Q: How does an antibody grip a mostly helical surface where nonpolar side chains lie among acidic ones? It has to cover the greasy parts without stranding charges away from water. The target is a PIN domain-containing protein from Alphaproteobacteria.

Target sequence: MRHLLLDTHAWAWSMTADIRLSATAIAAIEQAETVSISAISLFEIGQKVRFGKWPEMAPFLDQLIPLAKEQGGRLLEVSLETSLLAATLAWDHRDPFDRIIAATAITRGLQLISTDSGFAALAVMQKWPGLVW

Starting antibody Fv: VH: EVQLQESGPSLVKPSQTLSLTCSVTGDSIRGRYMSWIRKFPGNKLEYMGYIAIIKFKVYHPSLKSRISITRDTSKNQHYLQLSSVTTEDTATYYCANKPKEYWGEGTLVTVSA VL: DIVLTQSPATLSVTPGDSVSLSCRASQSIGINLHWYQQKSHESPRLLIKYARKSMSGIPSRFSGSGSGTDFTLSINSVETEDFGMYFCQQGYKLPFTFGGGTKLEIK

Here is the predicted structure of the unmutated complex.
């Protein structure tokens, strides 16, 4: 049984039916016991829409929270522990959104759905729950 | 070649439930965005809603209490149910497949006593 | 709901003419405006997405422009197969809405 965390793009692509969401990711999401989304993904979507960099997500912005709940998704706040781990994680990856996502996966024990192969480097960590793609 | 075909009754009585099927050939509906759109007399189009990849559903707010969009991937079909219909629901109903932007030919449904 | 107003309602032209179809939004929608064509007895077809991006296989005589509230679909040198209905659709805010359409017809 799988307990999943969607990265920001995987969640967005599930809402817009983007072909970039892989068949493996779709199957994992359909079979998962729980599917979680980080509060940082709400911020990332909102910021990119505001800057005009993600127009596909504009129609969902006002409804992200209720839509996630209607899907049966778990919305996760970013805890103090997660915030500190994201900042100190021994991972050569600079994107703060991705670092918070990785830290959330570790602190909550959730397998990550992400197309970003950069997360694969975290497999050396004992507490890394895994990357599904 | 991908083709979408709507099917169902052409006449429905007020207060009944309108049930339509969208049959897809030439491609799998798994992992596809499927929408229902209707065209009223006078050429007014209304986007009724859609079902996305992970059973994510978005409905027009005015229809939310009486609409259901579902699918059966084993039959490669999408379904529309609209309950408690009135004569104002008389329209041509289309299904549409994204991201390839295929539309069915449409089916006229008349709601009349 | 965001209202899209298309003008003119009907546009009568001779093949070879160049035309512009207008779509005005009731509030700013950025570039989240899409154009569809529907010929008689055919299904709608997406021509332009995000105001300016032509879909694969769409003739180069079709182009889109605009942002915010004012959008234009241009057809440079209309051909006989271009006659039919044209609809704009906004994808900026739920519920998604369509304009009332412009009929492009032979003079």
């Amino acid at each position: 049984m799988r307990h999943l965390l969607l990265d920001t793009h995987a969640w967005a692509w599930s809402m817009t039916a983007d072909i970039r969401l892989s068949a493996t990711a779709i199957a994992a999401i359909e079979q998962a016991e729980t599917v979680s989304i980080s509060a940082i993904s709400l911020f990332e979507i909102g910021q990119k829409v505001r800057f005009g960099k993600w127009p596909e997500m504009a129609p969902f912005l006002d409804q992200l929270i209720p839509l996630a709940k209607e899907q049966g998704g778990r919305l996760l706040e970013v805890s103090l522990e997660t915030s500190l781990l994201a900042a100190t994680l021994a991972w050569d990856h600079r994107d703060p959104f991705d670092r918070i996502i990785a830290a959330t996966a570790i602190t909550r024990g959730l397998q990550l759905i992400s197309t970003d192969s950069g997360f694969a480097a975290l497999a050396v960590m004992q507490k890394w729950p895994g990357l599904v793609w | 070649e991908v083709q979408l075909q709507e099917s169902g009754p052409s006449l429905v009585k007020p207060s009944q439930t309108l049930s339509l099927t969208c049959s897809v050939t030439g491609d799998s509906i798994r992992g596809r965005y499927m929408s229902w759109i209707r065209k009223f007399p006078g050429n007014k189009l209304e986007y009724m809603g859609y079902i996305a990849i992970i059973k994510f559903k978005v409905y027009h707010p005015s229809l939310k209490s009486r609409i259901s969009i579902t699918r059966d991937t084993s039959k490669n079909q999408h379904y529309l149910q609209l309950s408690s219909v009135t004569t104002e629901d008389t329209a041509t109903y289309y299904c549409a497949n994204k991201p390839k932007e295929y539309w069915g030919e449409g089916t006229l449904v008349t709601v009349s006593a | 709901d965001i209202v899209l107003t298309q003008s003119p309602a009907t546009l009568s032209v001779t093949p070879g003419d160049s035309v512009s179809l207008s779509c005005r939004a009731s509030q700013s929608i950025g570039i989240n405006l899409h154009w569809y064509q529907q010929k008689s007895h055919e299904s709608p077809r997406l021509l332009i997405k995000y105001a300016r991006k032509s879909m694969s296989g769409i003739p180069s005589r079709f182009s889109g422009s605009g942002s915010g509230t004012d959008f234009t679909l241009s057809i440079n040198s209309v051909e006989t197969e271009d006659f039919g209905m044209y609809f704009c659709q906004q994808g900026y805010k739920l519920p998604f809405t369509f304009g009332g359409g412009t009929k492009l017809e032979i003079k």

A: Structures and binding effects alike are computed here, and none has been tested by experiment. Numbering is sequential along each chain. Antibody residues are marked heavy or light, and all others belong to the target.

Initially, heavy Phe56 lies against Met15, Phe60, Leu67 and Gln71, while light CDR3 covers Ala58 to Phe60. Heavy Arg30, heavy Lys64 and light Lys93 form salt bridges with Glu30, Glu70 and Asp62, respectively.

Q: What happens with heavy P99Y and light L94F?

A: The calculation strongly disfavors them. In the starting baseline, heavy Pro99 grazes Ile19, and light Leu94 rests on Pro59 and Phe60. The variant cannot be placed reliably, so contacts cannot show which larger ring is at fault.

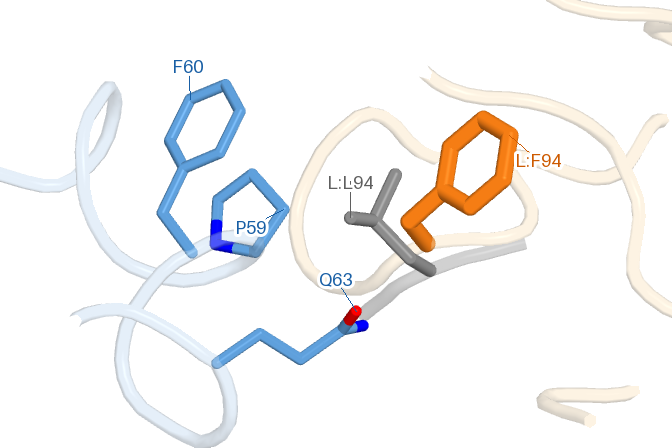
Light L94F is laid onto the earlier pose beside target Pro59, Phe60 and Gln63, with the old side chain gray, the new orange and the target blue. In every panel, a dashed line is a polar contact in that particular model; the text follows the consensus of the predictions, so the two can differ.

Q: And heavy I53L/F56L?

A: Predicted binding is essentially unchanged, so the baseline stays. Heavy Leu53 adds Ser14, Ile29 and Glu30 to the Ile26 contact, but heavy Leu56 gives up Phe60 and Gln71, and the Asp62 salt bridge disappears. Gains and losses may cancel.

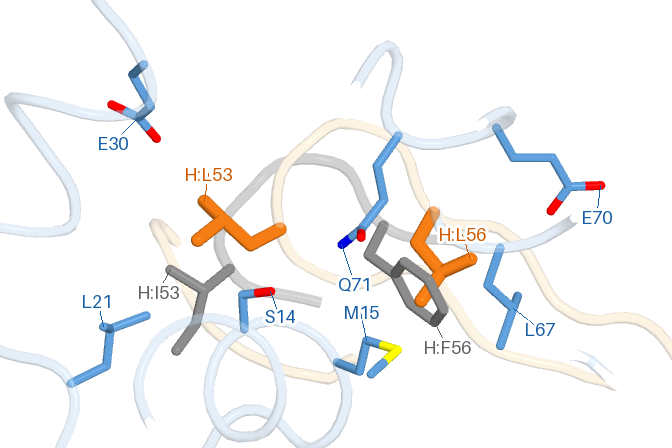
Heavy I53L/F56L is shown with target Ser14, Met15, Glu30, Leu67 and Gln71.

Q: What about heavy F56S with light Y92L?

A: The modelled interface deteriorates sharply, leaving no dependable pose. One aromatic ring is removed from Met15 and Leu67, another from Ala58. Lost nonpolar burial is a plausible cause, though neither mutation is isolated.

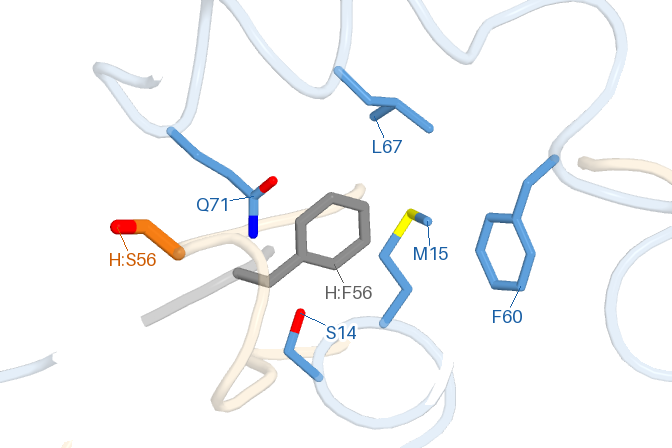
Heavy F56S is overlaid on the earlier pose near target Met15, Phe60, Leu67 and Gln71.

Q: How does light Y50L/F96W fare?

A: It is predicted to destabilize the complex greatly. Light Tyr50 and Phe96 originally meet Pro55 and Pro59, respectively, and aromatic faces generally suit proline rings. Shrinking one and enlarging the other may spoil that fit, but the variant's placement is too uncertain to tell.

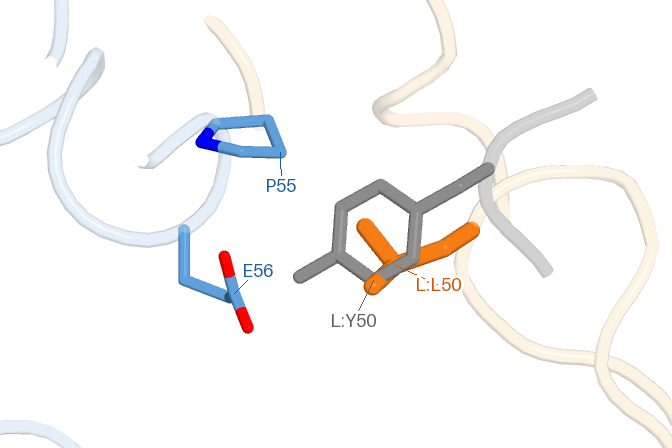
Light Y50L appears beside target Pro55 and Glu56.

Q: What does heavy R30L/I54L do?

A: Predicted binding is reduced. Heavy Leu30 trades the Glu30 salt bridge for contact with Ile26, while heavy Leu54 keeps Ile29 and adds Gln71. Losing the charge may matter, although heavy Arg71 now pairs with Glu30.

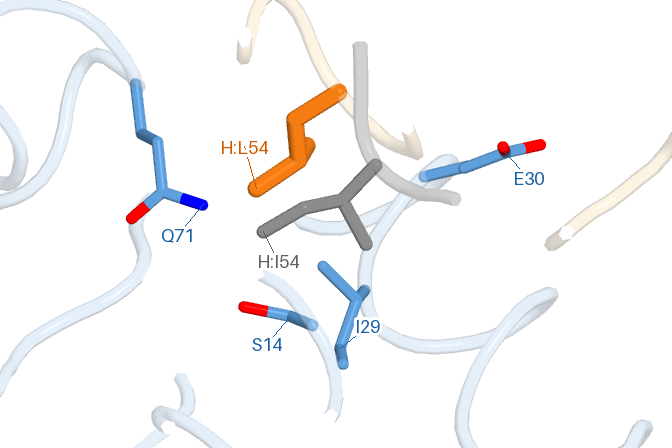
Heavy I54L is shown among target Ser14, Ile29, Glu30 and Gln71.

Q: And heavy F56G with light G91T?

A: The calculation has no clear preference, and the baseline stands. Heavy Gly56 loses the ring's packing, and the Asp62 and Glu70 salt bridges go. Light Thr91, like glycine, only brushes Pro59. Heavy Ile54 gains Gln71, but that hardly explains why so much loss is tolerated.

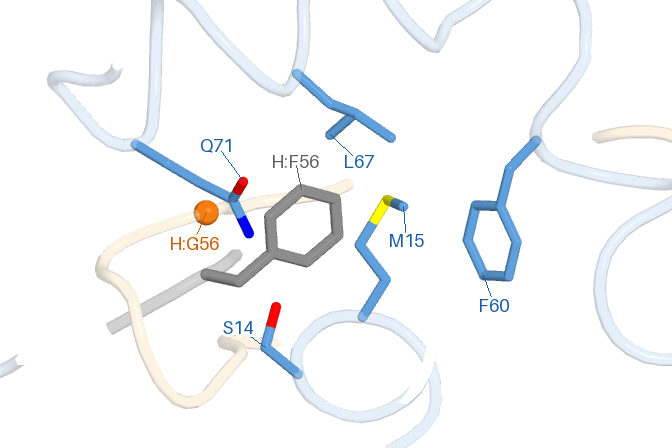
Heavy F56G appears with target Met15, Phe60, Leu67 and Gln71.

Q: What comes of heavy I29R with light L94F?

A: The modelled interface improves greatly, and this becomes the baseline. Heavy Ile29 has no steady partner, whereas arginine lies along Ala23 and Ile26 and hydrogen-bonds to the Ile19 backbone, as suits a long stem with a polar tip. Light Phe94 keeps Pro59 and Phe60 and adds Gln63.

The pose shifts, with heavy Arg32 replacing heavy Arg30 opposite Glu30. Since light L94F also occurs in a strongly disfavored variant, its companion mutation appears to matter.

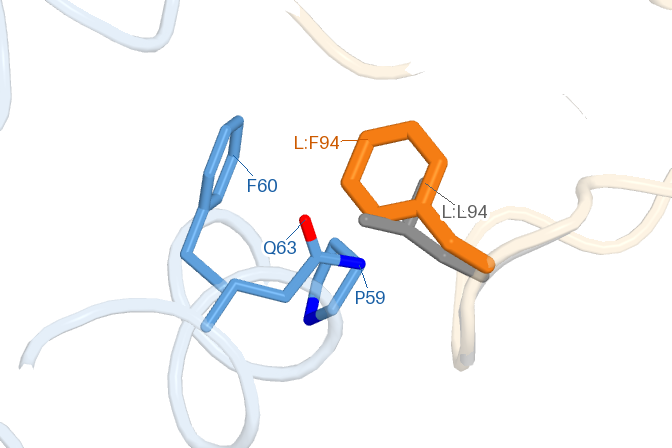
Light L94F is shown against target Pro59, Phe60 and Gln63.

Q: How about heavy V58I with light G30R?

A: Predicted binding is improved, and both are carried forward. With one extra carbon, heavy Ile58 extends beyond Gln63 to the nonpolar Phe60 and Leu67. Light Arg30 hydrogen-bonds to the backbone of Val49 and Arg50, where glycine has no lasting contact. Either gain could contribute.

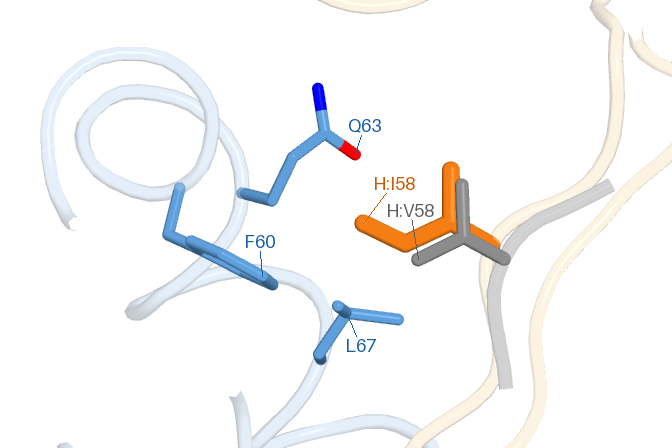
Heavy V58I appears beside target Phe60, Gln63 and Leu67.

Q: And light R30K/Y92L?

A: The calculation disfavors this pair. Light Lys30 keeps the charge but loses the backbone hydrogen bonds, suggesting that they need arginine's reach and branched tip. Light Leu92 also only skims Ala58, where tyrosine sits snugly, so the cost may be shared.

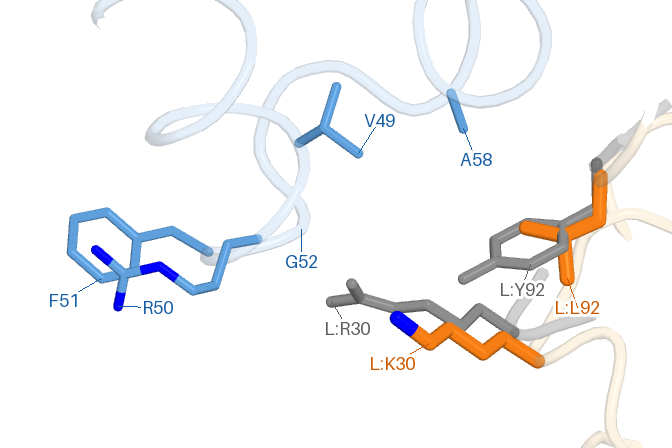
Light R30K/Y92L is shown with target Val49, Arg50 and Ala58.

Q: What follows from heavy F56Y/I58Y?

A: Predicted binding stays about level, and neither is kept. Heavy Tyr56 adds Trp11 and Gly73, but heavy Tyr58 loses isoleucine's contacts with Phe60 and Leu67. Hydrogen bonds to Met15 and Ile19 also vanish, perhaps offsetting the new packing.

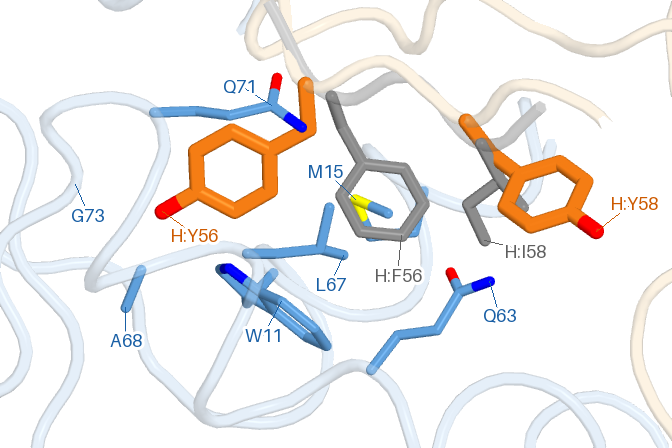
Heavy F56Y/I58Y appears among target Trp11, Met15, Gln63, Leu67 and Gly73.

Q: What about heavy A52V/I53S?

A: The modelled interface is about as good as the baseline, which remains. Heavy Val52 settles against Ser14 and Ala17, where alanine hardly reaches the target, while heavy Ser53 surrenders Ser14, Ile26 and Ile29. Added bulk may compensate for its loss next door.

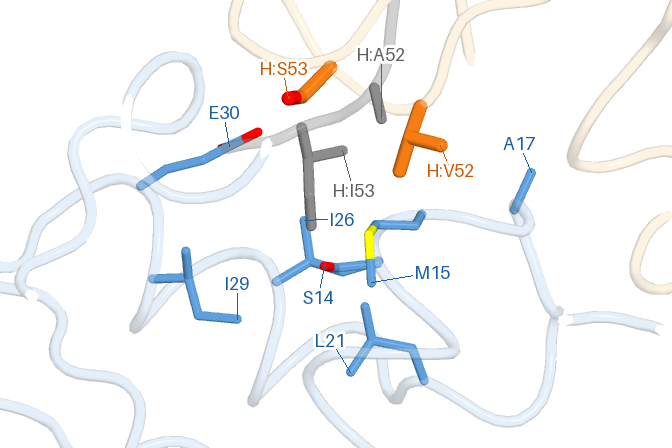
Heavy A52V/I53S is shown with target Ser14, Ala17, Ile26 and Ile29.

Q: And heavy Y50K with light F94I?

A: Together they are predicted to destabilize the complex. Heavy Lys50 retains Phe60 but loses tyrosine's packing against Met15 and the hydrogen bond to its backbone. Light Ile94 holds Pro59 but releases Phe60. These side chains probably cover the nonpolar patch less well.

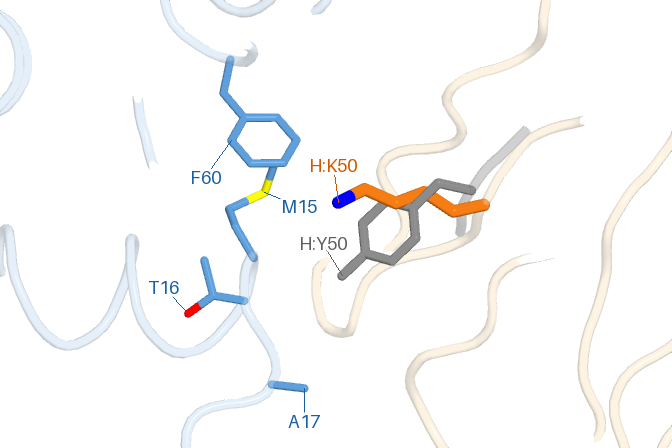
Heavy Y50K appears near target Met15, Thr16, Ala17 and Phe60.

Q: How does heavy K55R fare with light N32L?

A: Predicted binding is greatly reduced. Heavy Arg55 turns a glancing contact with Gln71 into a hydrogen bond through its own backbone. Light Leu32, however, touches Pro55 without asparagine's hydrogen bond to that backbone, and neighboring bonds to Arg50 and Gln71 go too. Covering a carbonyl without supplying a donor may be the main penalty.

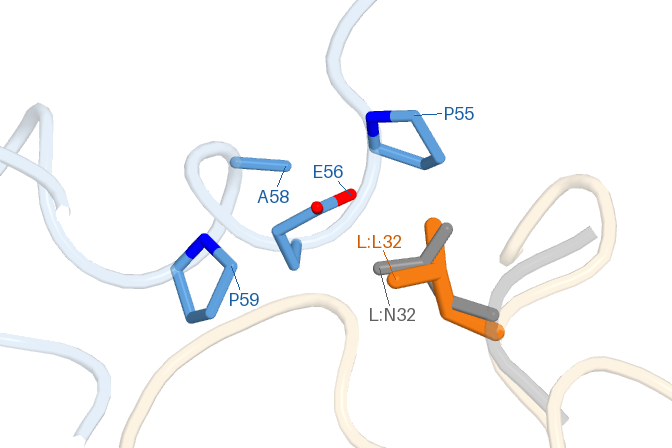
Light N32L is shown beside target Pro55, Glu56, Ala58 and Pro59.

Q: What happens with heavy F56Y and light F96L?

A: The calculation is roughly indifferent, so the baseline holds. Heavy Tyr56 adds Trp11, Gln71 and Gly73, while light Leu96 largely withdraws from Pro59. One chain may gain what the other loses.

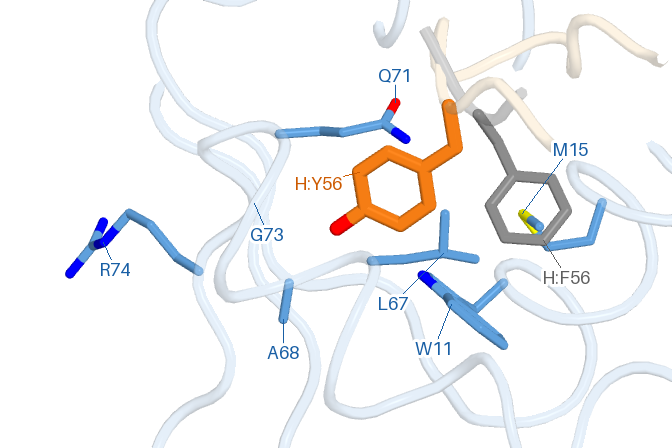
Heavy F56Y appears with target Trp11, Met15, Leu67, Gln71 and Gly73.

Q: And heavy I53L/K55T?

A: There is no appreciable change in predicted binding, and neither is adopted. Heavy Leu53 keeps isoleucine's partners, adding Glu30 and a backbone hydrogen bond with Ser14. The heavy Thr55 backbone bonds to Gln71, which lysine only grazes. Heavy Tyr50 loses its packing against Met15, possibly balancing these gains.

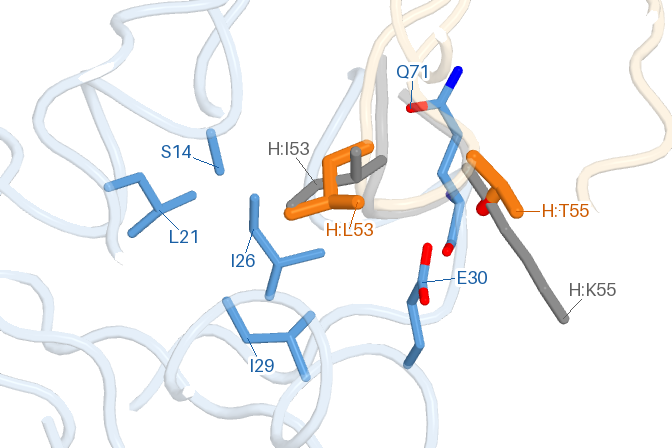
Heavy I53L/K55T is shown among target Ser14, Ile26, Ile29, Glu30 and Gln71.

Q: What about heavy F56W with light G91S?

A: This variant is favored by the calculation and becomes the baseline. Heavy Trp56 keeps Met15 and Leu67 and spreads to Trp11, Ile37, Ala68, Gln71 and Gly73. Light Ser91 remains marginal at Pro59, so the broad indole filling a largely nonpolar pocket is the likelier cause, though it is not isolated. The gain comes despite heavy Arg29 losing its bond to Ile19.

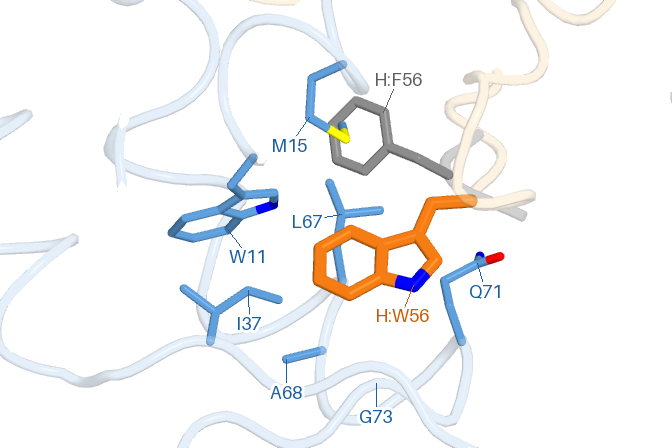
Heavy F56W appears among target Trp11, Met15, Ile37, Leu67, Ala68, Gln71 and Gly73.

Q: And heavy R29F with light F94L?

A: Predicted binding is about the same, leaving the baseline in place. Heavy Phe29 meets Ala23 and Ile26 as arginine does, and light Leu94 still covers Pro59 and Phe60. At this stage, neither that charge nor the light-chain ring seems essential.

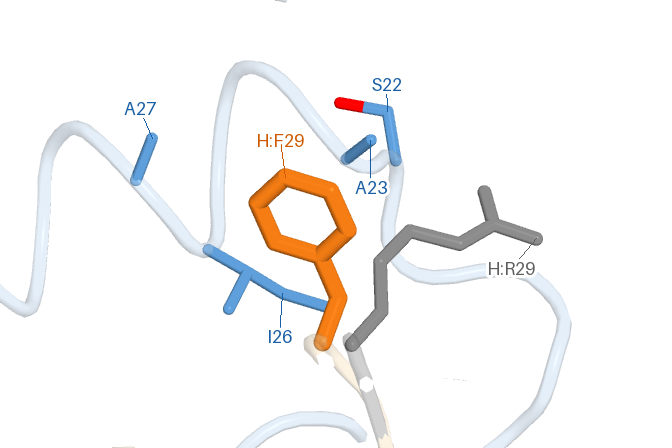
Heavy R29F is shown beside target Ser22, Ala23, Ile26 and Ala27.

Q: Which design comes out best overall?

A: The one carrying heavy I29R/F56W/V58I and light G30R/G91S/L94F. Its predicted binding is greatly improved over the start, and its interface is modelled with confidence.

Final sequence: VH: EVQLQESGPSLVKPSQTLSLTCSVTGDSRRGRYMSWIRKFPGNKLEYMGYIAIIKWKIYHPSLKSRISITRDTSKNQHYLQLSSVTTEDTATYYCANKPKEYWGEGTLVTVSA VL: DIVLTQSPATLSVTPGDSVSLSCRASQSIRINLHWYQQKSHESPRLLIKYARKSMSGIPSRFSGSGSGTDFTLSINSVETEDFGMYFCQQSYKFPFTFGGGTKLEIK

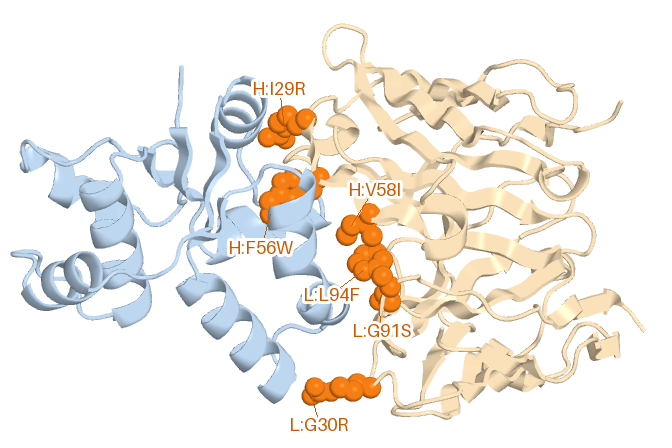
The final complex shows the target in pale blue and the antibody in pale orange, with side chains that differ from the start as orange spheres.

Q: What does this target want from a binder?

A: The predictions favor a nonpolar center: tryptophan at heavy 56 among Trp11, Met15 and Leu67, isoleucine at heavy 58 against Phe60 and Leu67, and tyrosine at heavy 50 bonding to the Met15 backbone. Heavy 29 suits arginine or phenylalanine reaching Ala23 and Ile26, and light 94 suits phenylalanine or leucine over Pro59 and Phe60.

Around that center, they favor donors to the target backbone, namely light Arg30 at Val49 and light Asn32 at Pro55, with basic partners retained for Glu30 and Glu70.

They argue against replacing those donors with lysine and leucine, respectively, against lysine at heavy 50, and against leucine in place of light Tyr50 or Tyr92. Because the mutations come in pairs, each single-position preference remains an inference.